The target, a putative RNA-binding protein from Actinomycetes: MPAQLPSDAISVRVDSWTWAVRLFKTRSQAATACRSGHVRVNGTSAKAAQQVKAGDEVRVRVSGIERIVVVVKPITKRVSAVLAADCLQDNSPPQPPPELIASIPRRDRGAGRPTKRERRDLEKLRGLEP

The starting binder, a 124-residue nanobody (VHH): EVQLVESGGGLVQPGGSLRLSCAASGFSISDSLMSWVRQAPGKGLEWIGRISILGITNYNPSLESLVTISRDNSKNTLYLQMNSLRAEDTATYYCARTSDSGGTPWYYDGMDVWGQGTTVTVSS

Structure prediction before any mutation:
């Protein structure tokens, strides 16, 4: 039989997959998120090595915001932003970049709500200006 | 040159329907991740949804019962069908292309080409 192109795995580690579809910037961040309880699979906290397959619901929390996705392709290698959209179903609105969120002053430890300045900065990011 | 041009906006009565068009030039929408986004007067951007290269559509849950995104690759045109329109749907509607550079499709700064917008006014 001629060599088939490498196909999607039947399942893949959730830390690898969430990195591969660009929900996390690095595999280490994805693994840490699992250990910190910030990744759930089908409603249950997921270990980094937990396998996910097409149809599984993966919920991730990044920078205090939760994103809920359904696995379409359990790919094992990181893909471009454009191709990542074919590997999952994601109904979450786009967010400001994490780098810009991290640059907003957050000196008030324990504060649950953004300051007036932080809200202004976030609103600028949400209001894309042509 | 790469360009997106929205059309089909206008005045519509509450409960009405409208189909917006987004004509692309300088690139193929069949190879692109395309989104619709709107901005109501005095408000920030609100993502409506997107269509992927393989045709997977994803919608903002607050809008998904009211909208349908489709495309016609032979006309290089993206569409937004809107139904049961309400006054709060009054906005300027933009189509946008997601860049293959810049990190991730999950953030607004990943959208590198925007149209000028077409305005929809829902009023009795």
């Amino acid at each position: 039989m001629p060599a088939q192109l490498p196909s999607d795995a039947i399942s893949v580690r959730v830390d690898s997959w969430t990195w591969a579809v660009r929900l996390f910037k690095t595999r280490s961040q994805a693994a840490t998120a699992c250990r910190s309880g910030h990744v759930r699979v089908n409603g249950t906290s997921a270990k980094a090595a937990q396998q996910v397959k097409a149809g599984d619901e993966v919920r991730v929390r990044v920078s205090g915001i939760e994103r809920i996705v359904v696995v379409v392709k359990p790919i094992t290698k990181r893909v471009s932003a454009v191709l990542a959209a074919d590997c999952l179903q994601d109904n979450s609105p786009p967010q400001p970049p994490p780098e810009l969120i991290a640059s907003i002053p957050r000196r008030d430890r324990g504060a649950g709500r953004p300051t007036k300045r932080e809200r202004r900065d976030l609103e600028k990011l949400r209001g894309l200006e042509p | 040159e790469v360009q997106l041009v929205e059309s089909g906006g206008g005045l519509v009565q509450p409960g009405g329907s409208l189909r917006l068009s987004c004509a692309a030039s300088g690139f193929s929408i069949s190879d692109s991740l395309m989104s619709w986004v709107r901005q109501a007067p005095g408000k920030g951007l609100e993502w409506i949804g997107r269509i992927s290269i393989l045709g997977i559509t994803n919608y903002n849950p607050s809008l998904e019962s009211l909208v349908t995104i489709s495309r016609d690759n032979s006309k290089n045109t993206l569409y937004l069908q809107m139904n049961s329109l309400r006054a709060e749907d009054t906005a300027t509607y933009y189509c946008a292309r997601t860049s293959d550079s810049g990190g991730t499709p999950w953030y607004y700064d990943g959208m590198d080409v925007w149209g000028q917008g077409t305005t929809v006014t829902v009023s009795s």

The site centred on target residues 80–97, a helical stretch leading into a proline-rich loop, together with target Val21, Arg22, Leu23 and Arg67. Numbering is sequential along each chain rather than by an antibody scheme, and residues belong to the binder unless marked as the target's. All structures and effects on binding were computed by a predictive model, and none was measured.

## Round 1: positions 33 and 58

With methionine in place of Leu33 and glutamine in place of Asn58, predicted binding was greatly reduced from that of the starting design, the first incumbent. In CDR1, Leu33 had rested against target Val82 and Ala85; in CDR2, Asn58 had hydrogen-bonded to target Gln89 and Asn91. Longer side chains may have fitted poorly, but no reliable pose emerged and neither change was isolated.

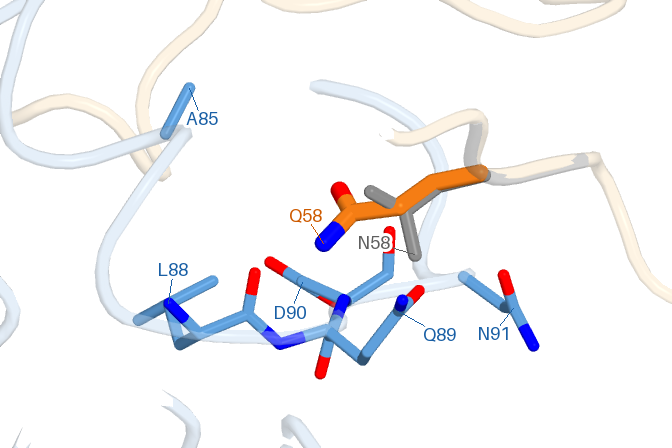
Glutamine (orange) in place of Asn58 (gray), overlaid on the earlier pose, with target residues including Gln89, Asp90 and Asn91 in blue. Here and below, any dashes link polar atoms that lie close in one sampled model; some don't hold up in repeat predictions, and the text doesn't count them.

## Round 2: positions 106 and 107

A variant with valine in place of Trp106 and leucine in place of Tyr107 was predicted to bind far more weakly. In CDR3, Trp106 had nestled among target Leu23, Arg67, Ala84, Leu88 and Asp90, while Tyr107 lay along target residues 95–97. Losing both aromatic side chains probably removed much buried surface, although the variant could not be placed confidently.

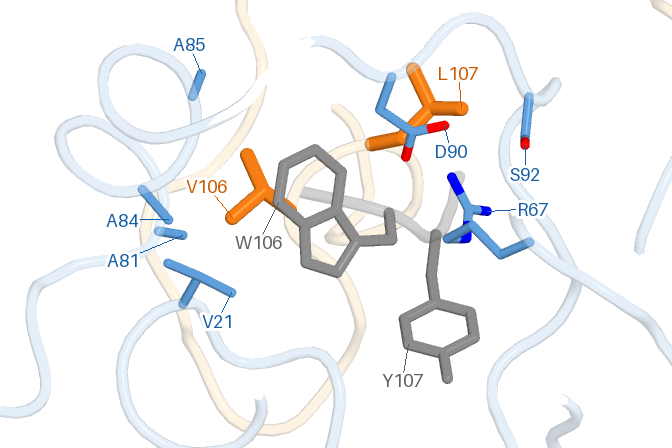
Valine and leucine in place of Trp106 and Tyr107, on the earlier pose near target Val21, Arg67 and Asp90.

## Round 3: position 54

Tryptophan in place of Leu54 sharply reduced predicted binding. This CDR2 leucine had touched target Asp86 and hydrogen-bonded to it through its own backbone. A bulky indole may have hindered that close approach, but the model gave no dependable pose.

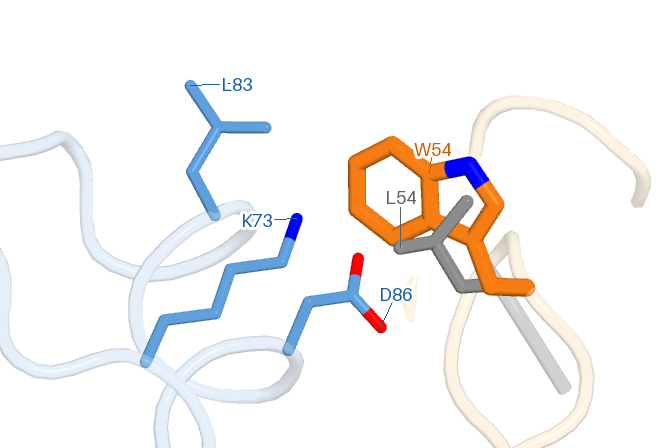
Tryptophan in place of Leu54, on the earlier pose beside target Lys73, Leu83 and Asp86.

## Round 4: position 52

With arginine in place of Ser52, the nanobody was predicted to bind much more weakly. The small CDR2 serine had sat against target Ala85 and hydrogen-bonded to target Asp86. Despite its complementary charge, arginine was perhaps too long to do the same; its placement remained uncertain.

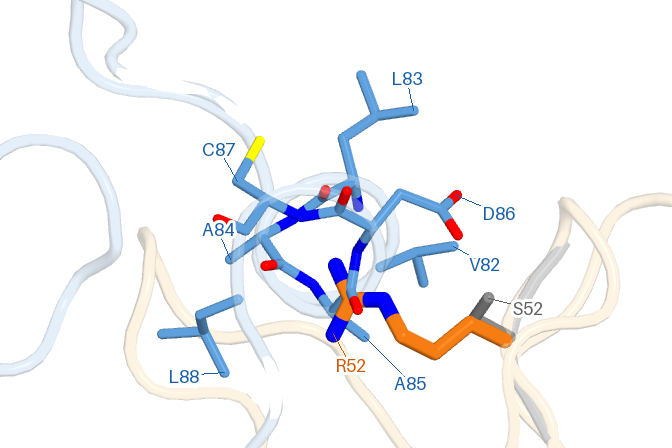
Arginine in place of Ser52, on the earlier pose beside target residues 82–88.

## Round 5: position 106

Serine in place of Trp106 reduced predicted binding. Tryptophan's extensive packing and its hydrogen bonds to the backbone of target Val21 and Arg22 disappeared, and serine only grazed target Gln95. The binder shifted, gaining CDR2 hydrogen bonds but losing contact between framework Trp47 and target residues 91–93. The large ring appeared to act as an anchor.

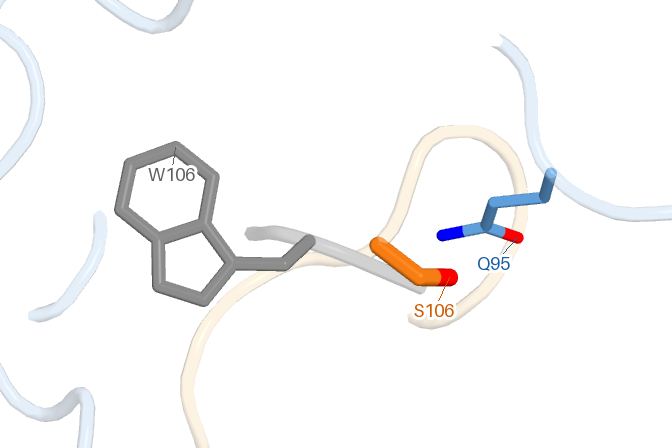
Serine in place of Trp106 near target Gln95, with the old binder overlaid on the new pose.

## Round 6: positions 56 and 106

Histidine in place of Ile56, together with valine in place of Trp106, reduced predicted binding. In CDR2, His56 hydrogen-bonded to target Asp86, which isoleucine had simply touched, but Val106 retained only contact with target Arg67. As the pose moved, Tyr59 and Asp100 lost hydrogen bonds to target Asn91 and Ser80, respectively. Any benefit of histidine could have been masked by the missing ring.

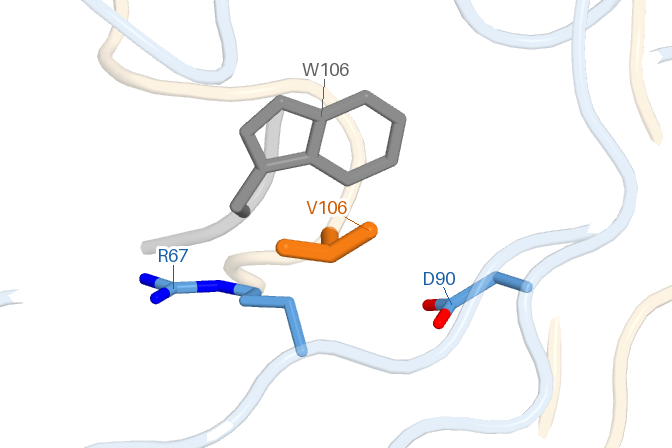
Valine in place of Trp106 near target Arg67 and Asp90, with the old binder overlaid on the new pose.

## Round 7: positions 52, 53 and 98

Glycine in place of Ser52, valine in place of Ile53 and valine in place of Thr98 gave a design predicted to bind more weakly. Glycine lacked the hydroxyl that had bonded to target Asp86, and valine shortened the CDR2 side chain resting on target Val82, which Thr98 in CDR3 had scarcely reached. No trustworthy pose was obtained, and the contributions could not be separated.

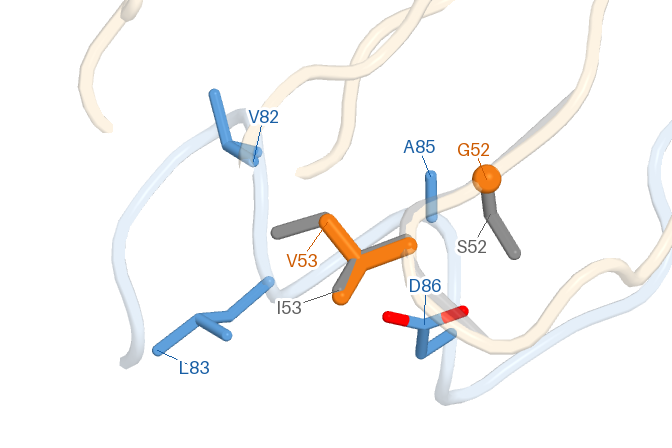
Glycine and valine in place of Ser52 and Ile53, on the earlier pose near target Val82, Ala85 and Asp86.

## Round 8: position 31

With lysine in place of Asp31, predicted binding was reduced. This CDR1 aspartate had only brushed target Val82, and the variant's pose was uncertain. The change reversed a charge, but the contacts did not explain the result.

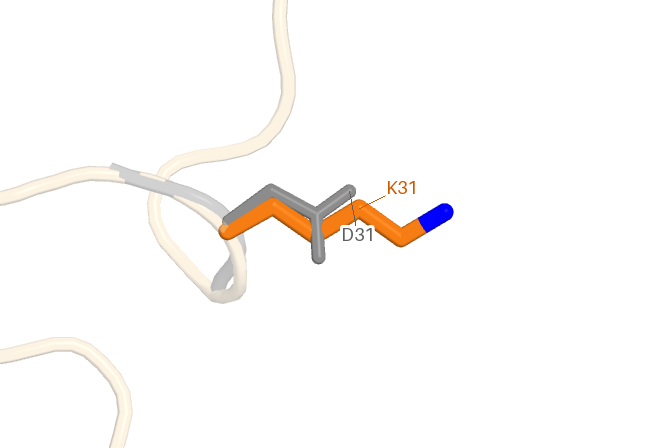
Lysine in place of Asp31 on the earlier pose, with no target residue close enough to draw.

## Round 9: position 106

Proline in place of Trp106 greatly reduced predicted binding, leaving no credible pose. Besides its side-chain contacts, Trp106 had used its backbone to hydrogen-bond with target Arg67 and Gln95. Proline, which lacks an amide hydrogen and restricts the backbone, may have disrupted both kinds of interaction.

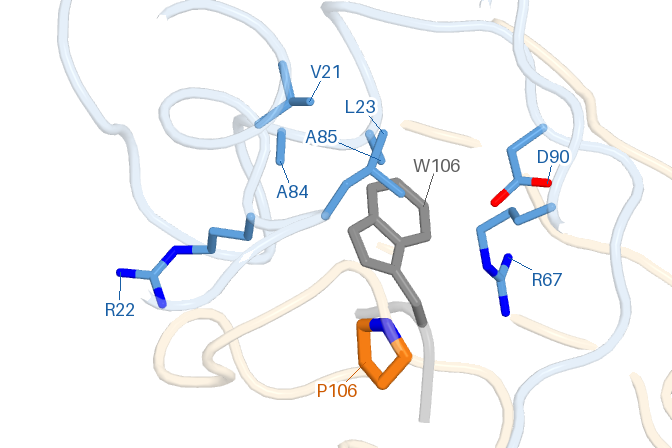
Proline in place of Trp106, on the earlier pose among target residues 21–23, Arg67 and Asp90.

## Round 10: position 54

The design with tyrosine in place of Leu54 was predicted to bind far more weakly, so the starting sequence remained the incumbent. As with tryptophan, the complex could not be modelled confidently. The two results suggested that leucine's place against target Asp86 was ill suited to a large aromatic ring.

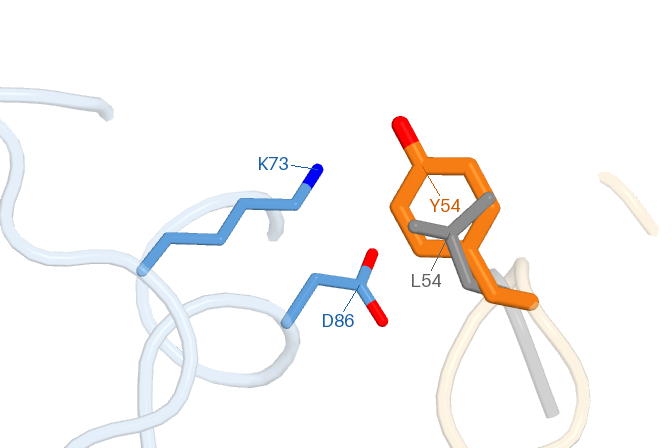
Tyrosine in place of Leu54, on the earlier pose beside target Lys73 and Asp86.

## Round 11: positions 107 and 108

With serine in place of Tyr107 and phenylalanine in place of Tyr108, predicted binding was improved, and both changes entered the incumbent. In a shifted pose, position 107 exchanged packing along target residues 95–97 for a hydrogen bond to the backbone of target Gln95. Phe108 kept the backbone pairing with that glutamine and extended its contact from target Pro94 to Pro96 and Pro97. Aromatic faces pack well against proline rings, though either change could have produced the gain.

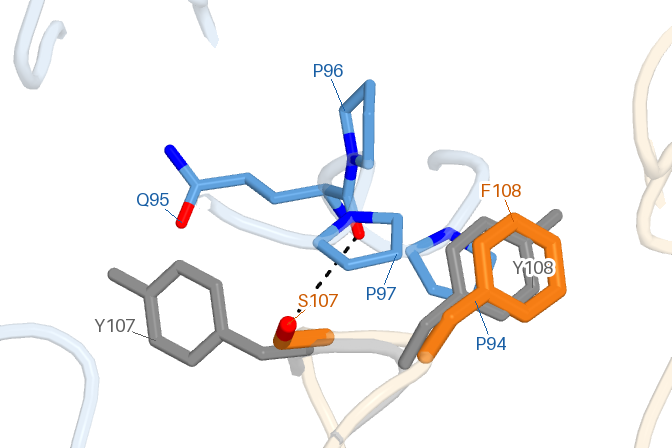
Serine and phenylalanine in place of Tyr107 and Tyr108 along target residues 94–97, with the old binder overlaid on the new pose.

## Round 12: positions 54, 58 and 108

Lysine in place of Leu54, threonine in place of Asn58 and alanine in place of Phe108 greatly reduced predicted binding relative to the new incumbent. Alanine removed the ring covering the target prolines, while the other changes may have disturbed contacts with target Asp86, Gln89 and Asn91. The pose was unresolved, and no single change could be blamed.

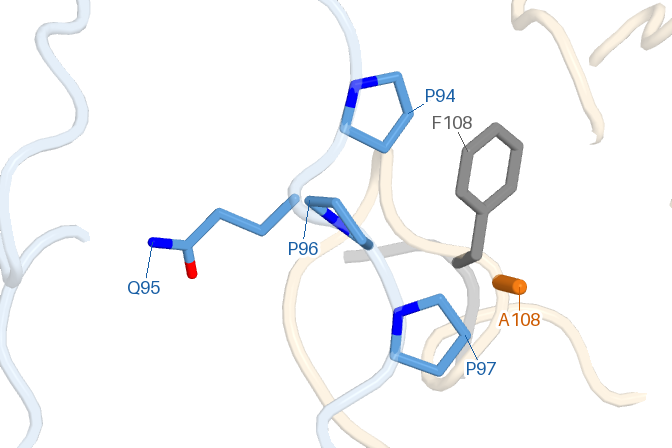
Alanine in place of Phe108, on the earlier pose beside target residues 94–97.

## Round 13: position 106

Tyrosine in place of Trp106 improved predicted binding and was carried forward. It kept the packing against target Arg22, Leu23 and Arg67 and the hydrogen bonds to the backbone of target Val21 and Gln95. Its own backbone bonded to target Arg67, while contacts with target Ala84, Leu88 and Asp90 and the bond to target Arg22 were lost. A smaller ring that still donates a hydrogen bond may have seated the loop better.

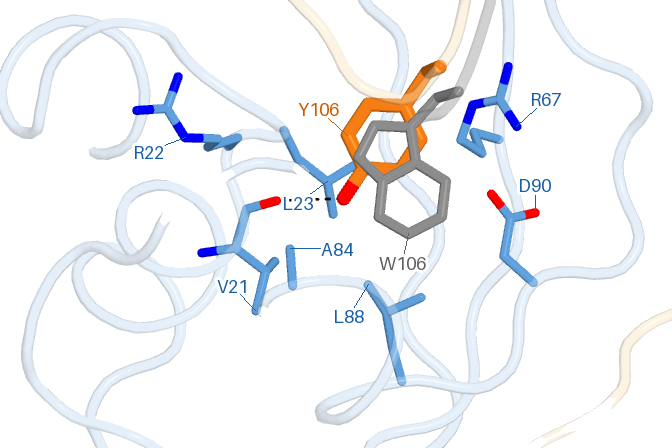
Tyrosine in place of Trp106 among target residues 21–23, Arg67, Ala84, Leu88 and Asp90.

## Round 14: position 52

Arginine in place of Ser52, now on the updated incumbent, reduced predicted binding. It gave up serine's hydrogen bond to target Asp86 for bonds to target Gln89 and the backbone of target Ala85 and Leu88. The binder moved, and target Asp86 also lost its bond with Leu54 and its contact with Ile56. The added bonds apparently did not repay the cost of accommodating a long side chain.

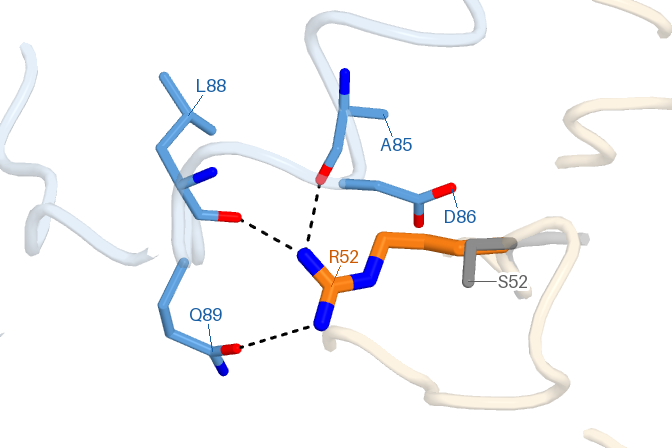
Arginine in place of Ser52 near target Ala85, Asp86, Leu88 and Gln89, with the old binder overlaid on the new pose.

## Round 15: positions 98, 104 and 111

A variant with valine in place of Thr98, asparagine in place of Thr104 and phenylalanine in place of Met111, all in CDR3, was predicted to bind more tightly and became the incumbent. Phe111 packed against target Pro94, which methionine had hardly reached, whereas positions 98 and 104 made little contact before or after. The pose shifted and shed some CDR2 contacts with target Ala85 and Asp86. The new ring against proline was a plausible cause of the gain, but was not tested alone.

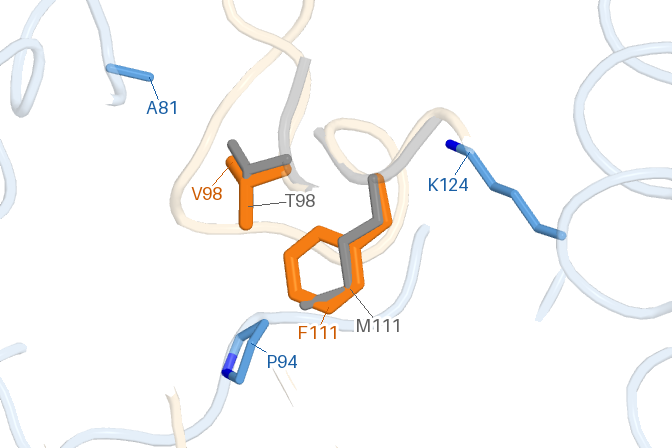
Phenylalanine and valine in place of Met111 and Thr98, with target Ala81, Pro94 and Lys124 and the old binder overlaid on the new pose.

## Round 16: positions 53, 106 and 108

With leucine in place of Ile53, serine in place of Tyr106 and proline in place of Phe108, predicted binding was greatly reduced. The changes reshaped the side chain against target Val82 and removed the rings facing target Leu23 and Pro94. Proline may also have broken the backbone pairing with target Gln95, though there was no reliable pose to confirm this.

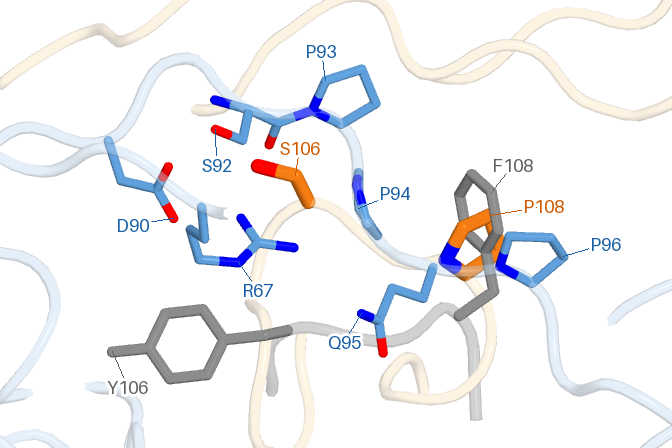
Serine and proline in place of Tyr106 and Phe108, on the earlier pose near target Arg67, Asp90 and residues 92–96.

## The resulting design

The best design came from round 15 and was predicted to bind far more tightly than the start, with a confidently modelled interface. It carried Val98, Asn104, Tyr106, Ser107, Phe108 and Phe111, all in CDR3.

Its sequence: EVQLVESGGGLVQPGGSLRLSCAASGFSISDSLMSWVRQAPGKGLEWIGRISILGITNYNPSLESLVTISRDNSKNTLYLQMNSLRAEDTATYYCARVSDSGGNPYSFDGFDVWGQGTTVTVSS

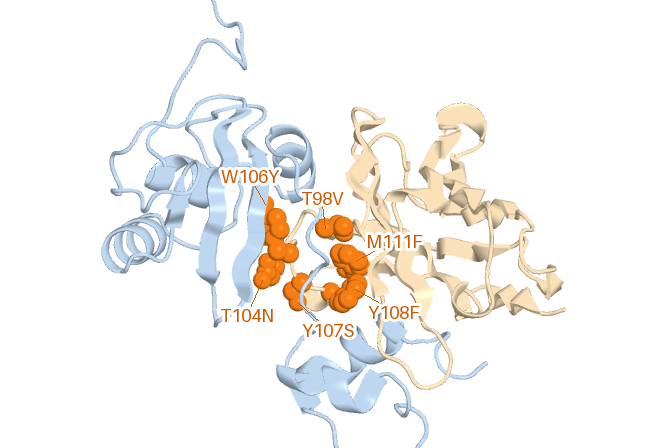
The whole final complex, with the target pale blue, the binder pale orange and side chains differing from the start as orange spheres.

The predictions favored an aromatic hydrogen-bond donor at position 106, tyrosine over tryptophan, against target residues 21–23 and Arg67. Along the target's proline-rich loop they favored combinations placing phenylalanines at 108 and 111 against target Pro94 and serine at 107 beside target Gln95, with the backbones of 106 and 108 paired to that glutamine.

Elsewhere, the favored design kept aliphatic Leu33 and Ile53 on target Val82, small polar Ser52 and aliphatic Leu54 at target Asp86, Asn58 bonded to target Asn91, Asp100 bonded to target Ser80, and Trp47 along target residues 91–94. The predictions argued against serine or proline at 106, arginine at 52, large aromatics at 54 and lysine at 31, and also against combinations that removed the aromatic ring at 106 or 108.